Supplementary Note: Sequential mutation of a designed minibinder against a DUF5615 family PIN-like protein

The site examined here poses a mixed chemical problem. Acidic side chains lie close to small hydrophobic patches, and much of the surface is loop, where exposed backbone groups also need polar partners. A binder must therefore supply positive charge, greasy contact and hydrogen bonds within one small footprint. The target was a DUF5615 family PIN-like protein from Bacteroidota, and the binder was a 93-residue helical minibinder.

Target sequence: MKVVVDMCQSPLIADGLRTAGHDATHWPIIGPSNALDEEIARWAVEHDAVVPTHDLDFGDLLAASRAKGPSVIIVREEDTMPERVPGPVLQVLAQFNADLATGSLISMTSQSARVRKLPMH

Starting binder sequence: MKKKEEYRKELIEAVDEYLEILEEIEKRSGSKEIKEYRKAIKDLLKKPSRKGFRRLVHRILKMVKRHATNEEMLELLYYQDLILKALAEMEKQ

Modelled complex:
């Protein structure tokens, strides 16, 4: 699956996803560090890429804009061990592949995952 | 076996490098916010915690990215990962 990781997220996410066989890229390979979240989201829609993150910024953007994409994965776990940072994202990519392909916001905690179809109401 | 003190040294070294990068961006941009964040980092070292650092560095990255080059941002992320790893290891038993 094609994935773009926001500038402010760890590059270890993209590294771990690539090791697992995904087409994952950290944003500064694509564009400037000062790109707006809207610019990253637009690029992701144009390239059919999913956006994983550990904060609410892209979820808030999707809610405010009522956009149909990109699909976003919000991971709410706070594990900062480098080798475990990609794990939750890999789990969502594997489990919710079909939902991610059709425009969804997926929020994952240690206990559950929630899927919300885009556009958000 | 004495791993906590080693991780504390790694923490201090990574924080020093992180602060140096912020200082260079501060000098170039004149940002008062970066100066305030550097002070906040130093205060956090008095009683460091993984969660406190994670919240603080996240706010720093969101603010500083408009002043930083891509390379400076990648360096900040590199040292941030070292800091958070060291703190996580120190918080283990």
């Amino acid at each position: 699956m094609k994935v773009v990781v926001d500038m402010c997220q760890s590059p270890l996410i993209a590294d771990g996803l690539r090791t697992a066989g995904h087409d994952a890229t950290h944003w500064p390979i694509i564009g400037p560090s000062n790109a707006l979240d809207e610019e990253i989201a637009r690029w992701a829609v144009e390239h059919d890429a999913v956006v994983p993150t550990h904060d609410l910024d892209f979820g808030d953007l999707l809610a405010a804009s009522r956009a149909k994409g990109p699909s976003v994965i919000i991971v709410r776990e706070e594990d900062t061990m480098p080798e475990r940072v990609p794990g939750p994202v890999l789990q969502v990519l594997a489990q919710f592949n079909a939902d991610l392909a059709t425009g969804s916001l997926i929020s994952m905690t240690s206990q559950s995952a929630r899927v919300r179809k885009l556009p958000m109401h | 076996m004495k791993k906590k003190e080693e991780y504390r040294k790694e923490l201090i070294e990574a924080v020093d490098e992180y602060l140096e990068i912020l200082e260079e961006i501060e000098k170039r941009s004149g940002s008062k916010e970066i100066k305030e964040y550097r002070k906040a980092i130093k205060d956090l070292l008095k009683k460091p915690s993984r969660k406190g650092f994670r919240r603080l560095v996240h706010r720093i990255l969101k603010m500083v990215k408009r002043h930083a080059t891509n390379e400076e941002m990648l360096e900040l992320l590199y040292y941030q990962d070292l800091i958070l790893k060291a703190l996580a290891e120190m918080e283990k038993q």

Structures and outcomes alike were computed, not measured: each effect came from comparing the interface scores that a structure prediction model gave to the variant and its parent.

On the target, the acidic group comprised Asp37, Asp55, Asp57, Glu77, Glu78 and Asp79. Met7, Cys8, Pro11 and Pro28 offered hydrophobic surface, and the loop from Gly31 to Leu36 offered backbone groups. The starting binder met this surface with its third and fourth helices. In helix 3, binder Leu61 lay against target Cys8, while binder Lys62 and Lys65 paired with target aspartates. In helix 4, the side chain of binder Asn70 hydrogen-bonded to the backbone of target Pro28, Gly31 and Ser33. Each round below was compared with the parent sequence, meaning the best design up to that point.

Round 1. The mutations p.Leu61Tyr, p.Lys65Glu and p.Ala88Gln were introduced together, and the variant ranked far lower than the parent sequence, which was retained. In the parent, binder Leu61 packed against target Cys8, Lys65 formed a salt bridge with target Asp37, and Ala88 only grazed target Thr80 and Met81. The variant gave no reliable placement, so its new contacts could not be read. Glu65 would have put a negative charge where Lys65 had faced an aspartate, a likely but unisolated contributor.

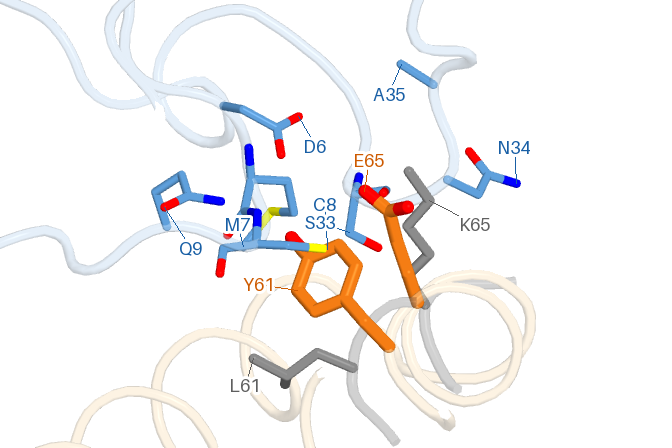
Close-up of p.Leu61Tyr and p.Lys65Glu laid onto the earlier design's pose, with the old side chains gray, the new ones orange and target residues, including Met7, Cys8 and Ser33, blue. These views use one predicted model apiece and draw its polar contacts as dashes; the text follows the consensus of the predictions, so the two can differ.

Round 2. The combination was p.Lys51Ile, p.Thr69Gln and p.Leu74Arg; predicted binding was weaker, and the parent sequence stayed in place. Ile51 gained packing on target Asp79, and Gln69 touched target Asn34 only lightly. At the middle of helix 4, Leu74 had rested on target Pro28, whereas Arg74 made only slight contact with target Ser33. The binder also shifted, losing contacts from Leu77 to target Pro11 and from Asp81 to target Ser10. A charged arginine was probably a poor substitute for leucine beside a proline.

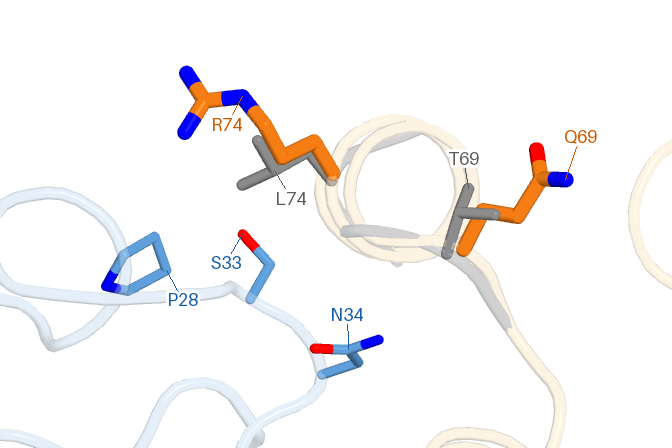
Close-up of p.Leu74Arg and p.Thr69Gln, with the old binder laid onto the new pose and target Pro28, Ser33 and Asn34 drawn.

Round 3. With p.Arg50Met and p.Leu77Met, predicted affinity fell by a large margin, and neither mutation was kept. The side chain of Arg50, early in helix 3, had hydrogen-bonded to the backbone of target Glu78 and packed on target Thr80; Met50 kept only the packing. In helix 4, Met77 still met target Met7 but no longer reached target Pro11. The pose moved, and Asp81 lost its hydrogen bond to target Ser10. Methionine's inability to replace the polar contact of Arg50 may have contributed.

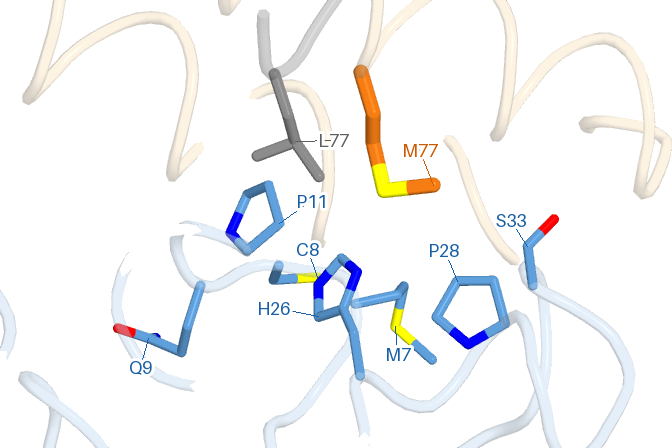
Close-up of p.Leu77Met, with target Met7, Cys8, Gln9, Pro11, His26, Pro28 and Ser33 drawn.

Round 4. The pair p.Leu61Thr and p.Met73Val ranked lower than the parent sequence, which again remained the reference. Thr61 still packed on target Cys8. Val73 held on to target Ser33 but lost target Met7, which Met73 had also touched. Nearby, binder His58 lost both its packing on target Asp55 and its hydrogen bond there, while Lys65 gained contact with Cys8. Threonine is smaller and more polar than leucine, which may have weakened the hydrophobic contact at Cys8, although the two mutations were not separated.

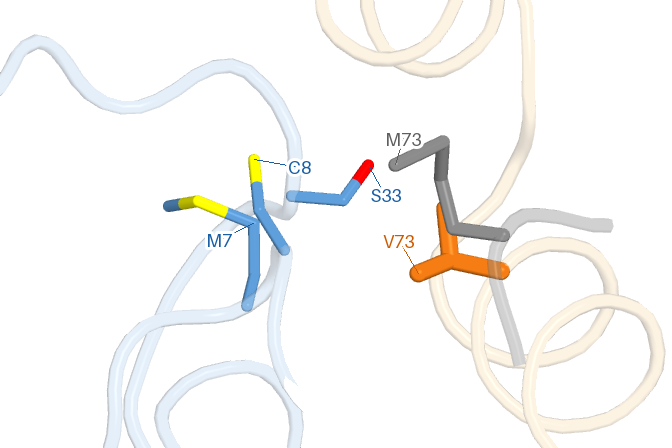
Close-up of p.Met73Val, with target Met7, Cys8 and Ser33 drawn.

Round 5. Predicted binding was reduced by p.Lys62Leu with p.Glu89Arg, and the parent sequence was left unchanged. Lys62, in helix 3, had packed on target Cys8 and formed salt bridges with target Asp37 and Asp57. Leu62 merely brushed Cys8. Near the end of helix 4, Glu89 had packed on target Met81, and Arg89 found no lasting contact. Binder Arg54 did gain a side-chain hydrogen bond to the backbone of target Glu78. The likeliest cost was the loss of a positive charge between two aspartates.

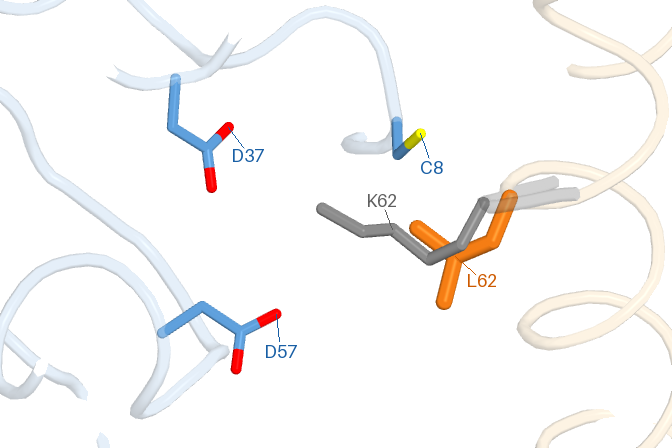
Close-up of p.Lys62Leu, with target Cys8, Asp37 and Asp57 drawn.

Round 6. Positions 50 and 77 were changed again, to p.Arg50Ser and p.Leu77His, and this variant ranked higher; both mutations entered the parent sequence. Ser50 exchanged the link to the backbone of target Glu78 for a hydrogen bond to target Thr80, on which it also packed. Leu77 had offered only hydrophobic contact to target Met7 and Pro11. His77 hydrogen-bonded through its side chain to the backbone of target Met7 and Gln9 while packing on Cys8, Gln9 and Pro11. A side chain able to satisfy polar backbone groups may suit this spot better than a purely greasy one, but the pair was not tested apart.

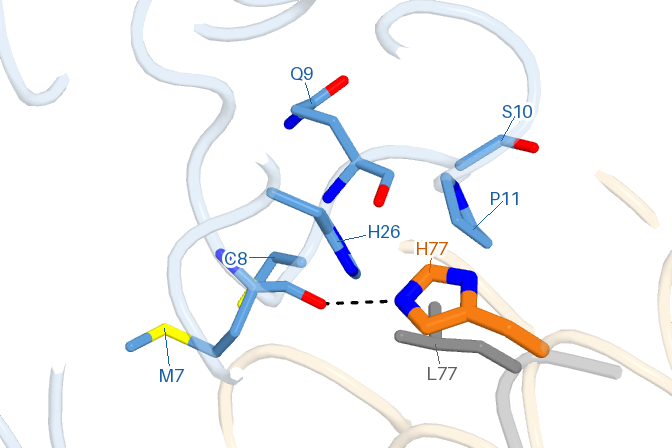
Close-up of p.Leu77His, with target Met7, Cys8, Gln9, Ser10, Pro11 and His26 drawn.

Round 7. Three mutations, p.Lys65Gln, p.Ala68Gly and p.Leu84Phe, gave weaker predicted binding and were not carried forward. Lys65 had packed on target Met7 and Cys8 and bridged to target Asp37. Gln65 kept Cys8 and hydrogen-bonded to the backbone of target Ser33, but could not form the salt bridge. Gly68 preserved the backbone hydrogen bond to Ser33 made from the loop between the helices, and Phe84 moved from target Pro82 to Thr80. Loss of charge opposite Asp37 is a reasonable partial explanation.

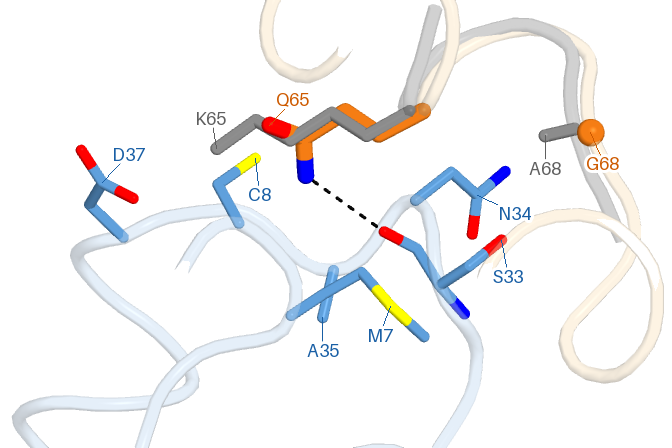
Close-up of p.Lys65Gln and p.Ala68Gly, with target Met7, Cys8, Ser33, Asn34, Ala35 and Asp37 drawn.

Round 8. The single mutation p.Met73Ile improved predicted binding and was adopted into the parent sequence. Residue 73 sits in helix 4, facing the hydrophobic patch and the neighboring loop. Met73 had packed on target Met7, whereas Ile73 packed on target Ser33. Elsewhere, Arg54 lost its hydrogen bond to the backbone of target Asp79, and His77 no longer packed on Cys8. The listed contacts therefore do not explain the gain, though it can be assigned to this one substitution.

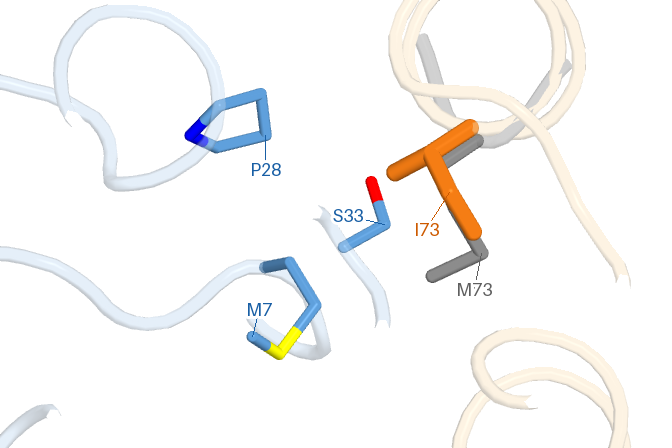
Close-up of p.Met73Ile, with target Met7, Pro28 and Ser33 drawn.

Round 9. When p.Arg54Phe, p.Leu61Phe and p.Lys65Arg were combined, the variant ranked lower, and the parent sequence was kept. Arg54 had packed on target His54 and Thr80; Phe54 retained only Thr80. Phe61 still covered target Cys8. Arg65 kept its salt bridge to target Asp37 and added a side-chain hydrogen bond to the backbone of Ala35, but lost contact with Cys8. Ser50 and His58 also lost packing, on Thr80 and Asp55 respectively. These mixed changes do not identify the responsible mutation.

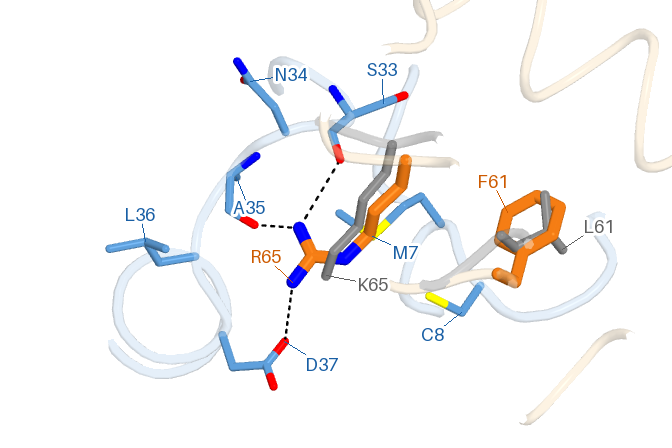
Close-up of p.Lys65Arg and p.Leu61Phe, with target Met7, Cys8, Ser33, Asn34, Ala35, Leu36 and Asp37 drawn.

Round 10. The set p.Glu20Lys, p.Arg54Phe and p.Thr69Leu left predicted affinity essentially unchanged, so it did not replace the parent sequence. Residue 20, in helix 1, had no steady target contact before or after. Leu69 touched target Ser33 as lightly as Thr69 had. Phe54 again kept target Thr80 and gave up target His54, and Ser50 lost its packing on Thr80. In this parent, Arg54 made no salt bridge, which may be why an uncharged aromatic residue was tolerated.

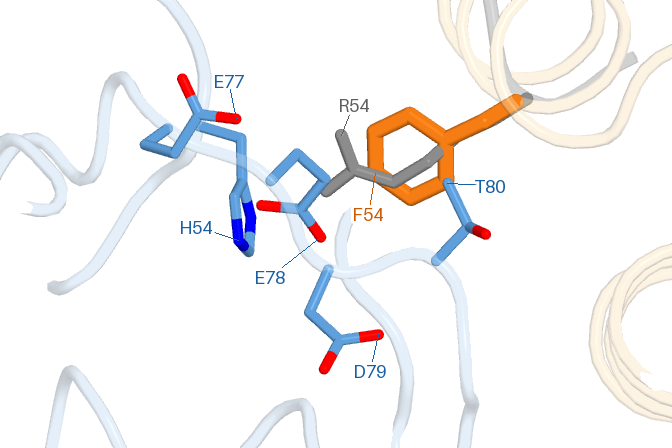
Close-up of p.Arg54Phe, with target His54, Glu77, Glu78, Asp79 and Thr80 drawn.

Round 11. The triple mutant p.Lys62Arg, p.Ile73Val and p.Lys85Glu showed a large drop in predicted binding and was set aside. Arg62 actually formed more salt bridges than Lys62, reaching target Asp37, Asp55 and Asp57. Val73 still packed on target Ser33. Lys85, in helix 4, had packed on target Pro82 and paired with target Glu83, but Glu85 made no steady contact. Ser50 and Arg54 both lost their contacts with Thr80. Reversing the charge near Glu83 was probably unfavorable, though it cannot be given sole blame.

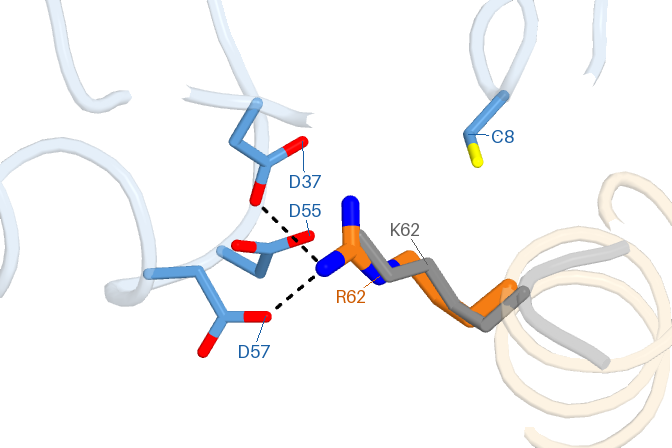
Close-up of p.Lys62Arg, with target Cys8, Asp37, Asp55 and Asp57 drawn.

Round 12. The pair p.Leu61Phe and p.Lys65Arg was tested without a change at residue 54; it ranked far lower, and the parent sequence stood. Phe61 packed on target Cys8 as Leu61 had. Arg65 retained the salt bridge to target Asp37, and its side chain hydrogen-bonded to the backbone of Ser33 and Ala35, at the expense of packing on Cys8. His58 moved from target Asp55 to Glu78, and Ser50 lost its hydrogen bond to Thr80. The added hydrogen bonds do not account for so poor a result.

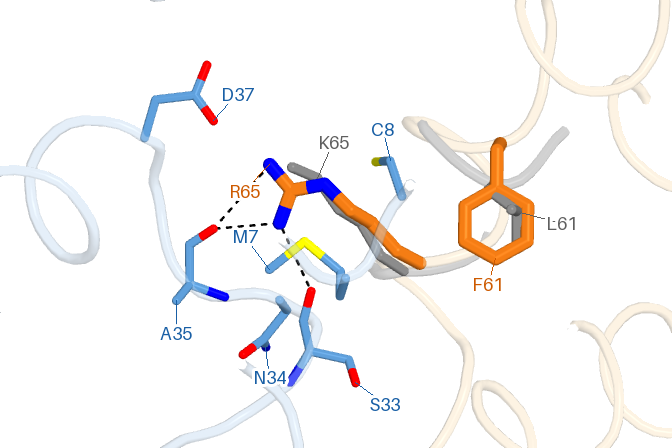
Close-up of p.Lys65Arg and p.Leu61Phe, with target Met7, Cys8, Ser33, Asn34, Ala35 and Asp37 drawn.

Round 13. Introducing p.Arg54Phe, p.Leu61Phe and p.Ala88Gly made little difference to predicted binding, and the parent sequence was retained. Phe54 kept packing on target His54 and Thr80, and Phe61 on target Cys8. Near the end of helix 4, Ala88 had packed on target Met81, which Gly88 hardly reached. Lys62 gained a salt bridge to target Asp37 just as Lys65 lost its own. That exchange of charge pairing may have helped offset the other losses.

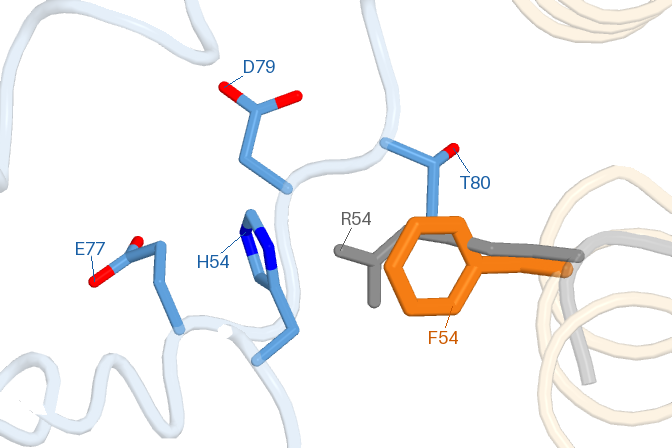
Close-up of p.Arg54Phe, with target His54, Glu77, Asp79 and Thr80 drawn.

Round 14. For p.Ser50Tyr with p.Lys92Met, predicted affinity fell, and the parent sequence did not change. Tyr50 packed on target Thr80 and hydrogen-bonded through its side chain to the backbone of Thr80 and Met81. Met92 removed a positive charge that had sat near target Arg84. Both changes look favorable locally, but Asp81 lost its hydrogen bond to target Ser10 and Lys85 its packing on Pro82. The much larger tyrosine may have disturbed these neighbors.

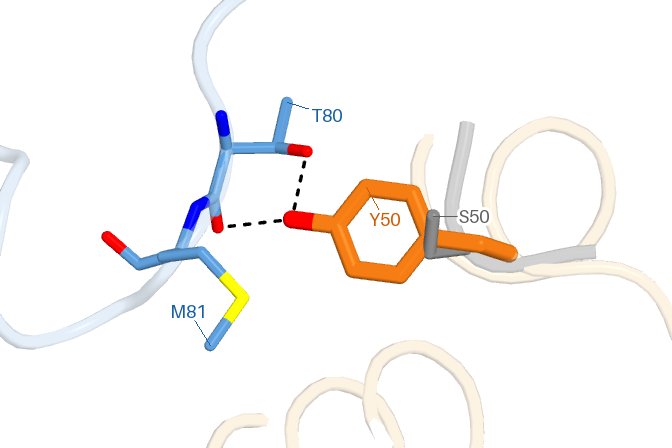
Close-up of p.Ser50Tyr, with target Thr80 and Met81 drawn.

Round 15. The combination p.Glu23Asp, p.Lys65Arg and p.Ala88Leu ranked higher, and all three mutations joined the parent sequence. Residue 23, in helix 1, had no steady target contact in either form. Arg65 kept its packing on target Met7 and Cys8 and its salt bridge to Asp37, while adding a side-chain hydrogen bond to the backbone of Ala35. Leu88 packed on target Asp79, Thr80 and Met81, where Ala88 had met only Met81. Arg54 now bridged to target Glu77, and Ser50 switched its hydrogen bond from Thr80 to Asp79. The larger hydrophobic surface of Leu88 plausibly contributed, but the share due to each mutation is unknown.

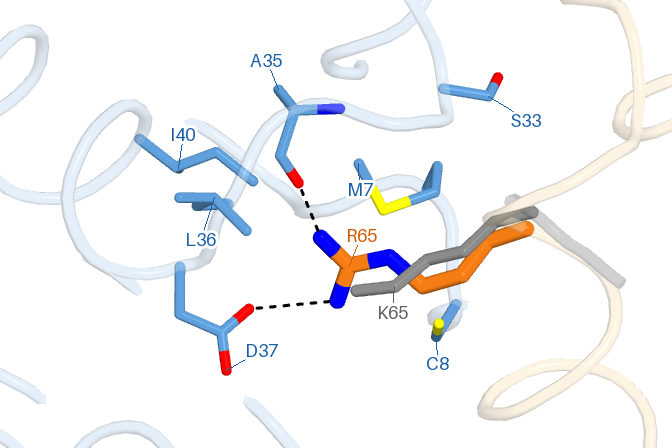
Close-up of p.Lys65Arg, with target Met7, Cys8, Ser33, Ala35, Leu36, Asp37 and Ile40 drawn.

Round 16. The mutations p.Lys51Arg, p.Arg54Asn and p.Asp81Val were combined, and predicted binding was reduced; none was kept. In this parent, Arg54 formed salt bridges with target Glu77 and Asp79, and its side chain hydrogen-bonded to the backbone of Thr80. Asn54 only skimmed Glu78. Arg51 lost the firm packing that Lys51 had on Asp79, whereas Val81 still packed on target Pro82. The short, neutral asparagine could not replace the charge pairing of Arg54, a probable part of the loss.

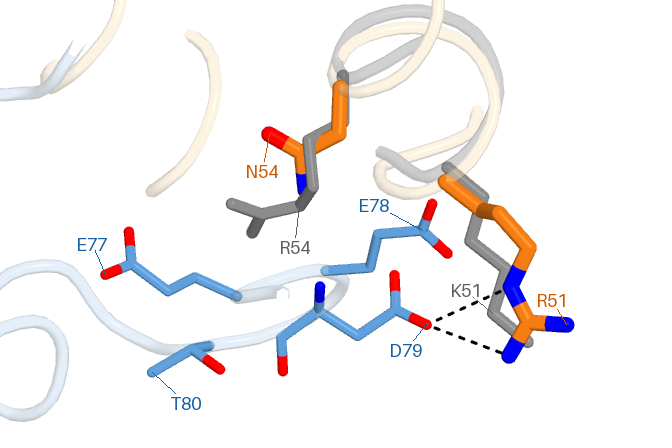
Close-up of p.Arg54Asn and p.Lys51Arg, with target Glu77, Glu78, Asp79 and Thr80 drawn.

Round 17. The triple mutant p.Arg54Tyr, p.Lys62Arg and p.Arg65Met ranked far lower, leaving the parent sequence as it was. Tyr54 packed on target Met81 but gave up the acidic partners of Arg54. Arg62 formed salt bridges with target Asp6, Asp37 and Asp55, losing the one to Asp57. Met65 kept only target Met7. Ser50, His58 and Leu88 each lost a contact with an aspartate. Removing positive charge at both 54 and 65 probably hurt, even with Arg62 well paired.

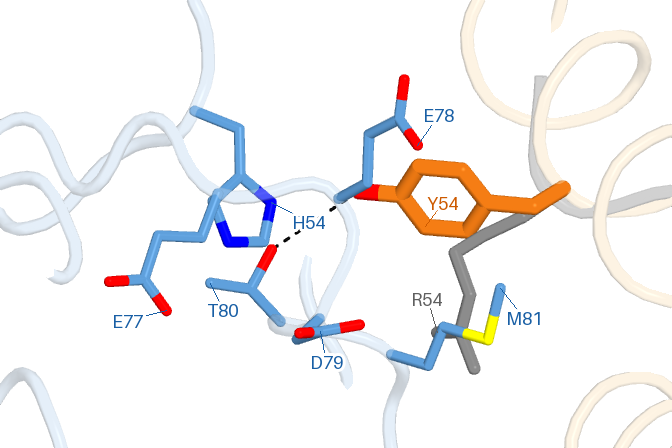
Close-up of p.Arg54Tyr, with target His54, Glu77, Glu78, Asp79, Thr80 and Met81 drawn.

Round 18. The pair p.Arg54Phe and p.Leu61Phe was tried in the current parent, and predicted binding was far weaker; the parent sequence was kept. Phe54 packed on target Glu78 but lost the salt bridges to Glu77 and Asp79 and the hydrogen bond to the backbone of Thr80. Phe61 again packed on target Cys8. His58 turned from target Asp55 to target His54, and Ile73 lost Met7. An uncharged ring in place of a paired arginine is a likely contributor, with the effect of Phe61 unresolved.

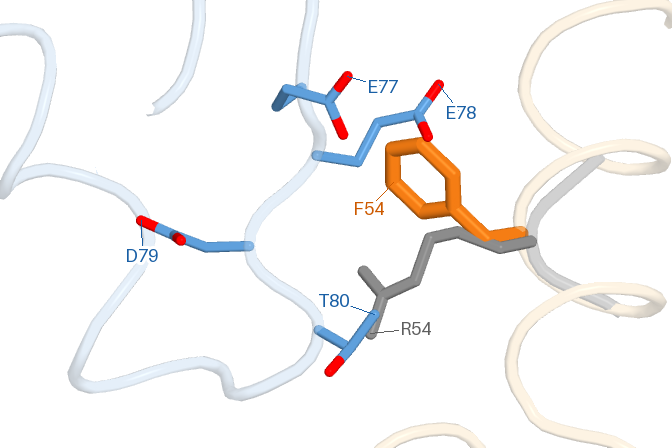
Close-up of p.Arg54Phe, with target Glu77, Glu78, Asp79 and Thr80 drawn.

The best design was therefore the parent sequence established in round 15. It carried p.Glu23Asp, p.Arg50Ser, p.Lys65Arg, p.Met73Ile, p.Leu77His and p.Ala88Leu, and it ranked far higher than the starting binder, with a confidently predicted interface.

Final binder sequence: MKKKEEYRKELIEAVDEYLEILDEIEKRSGSKEIKEYRKAIKDLLKKPSSKGFRRLVHRILKMVRRHATNEEILELHYYQDLILKALLEMEKQ

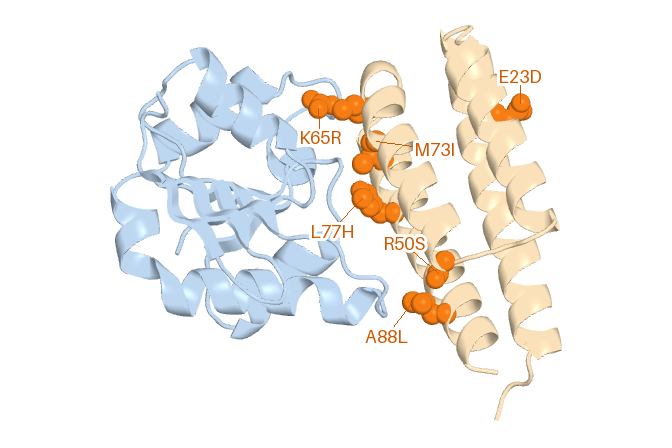
The whole final complex, with the target pale blue, the binder pale orange and the side chains that differ from the start shown as orange spheres.

What the target wants from a binder, as far as these predictions show, is positive charge in helix 3 and a mixture of hydrophobic and polar contacts in helix 4. At position 65, the predictions favored a basic residue that pairs with target Asp37: glutamate, glutamine and methionine all appeared in lower-ranked variants, and arginine succeeded only in one of its three combinations. Lysine was favored at 62, near target Asp55 and Asp57. Arginine there also ranked poorly, always alongside other mutations, so extra salt bridges alone were no guide. Arginine at 54 became valuable once it paired with target Glu77 and Asp79; before that, phenylalanine was sometimes tolerated.

Leucine remained the favored residue at 61, against target Cys8. No tyrosine, threonine or phenylalanine variant ranked higher, though none was tested alone. In helix 4, isoleucine at 73 had the clearest support, having been tested by itself. Histidine at 77 suited the backbone of target Met7 and Gln9, and leucine at 88 suited the surface around target Met81, although both arrived with other mutations. Serine at 50 was likewise favored over arginine only in combination. Asn70, never varied, held the backbone of target Pro28, Gly31 and Ser33 in the final model and is a sensible residue to preserve.

The predictions advise against placing negative charge opposite the target's acidic residues, removing paired basic side chains, or enlarging residue 61 without testing that change alone.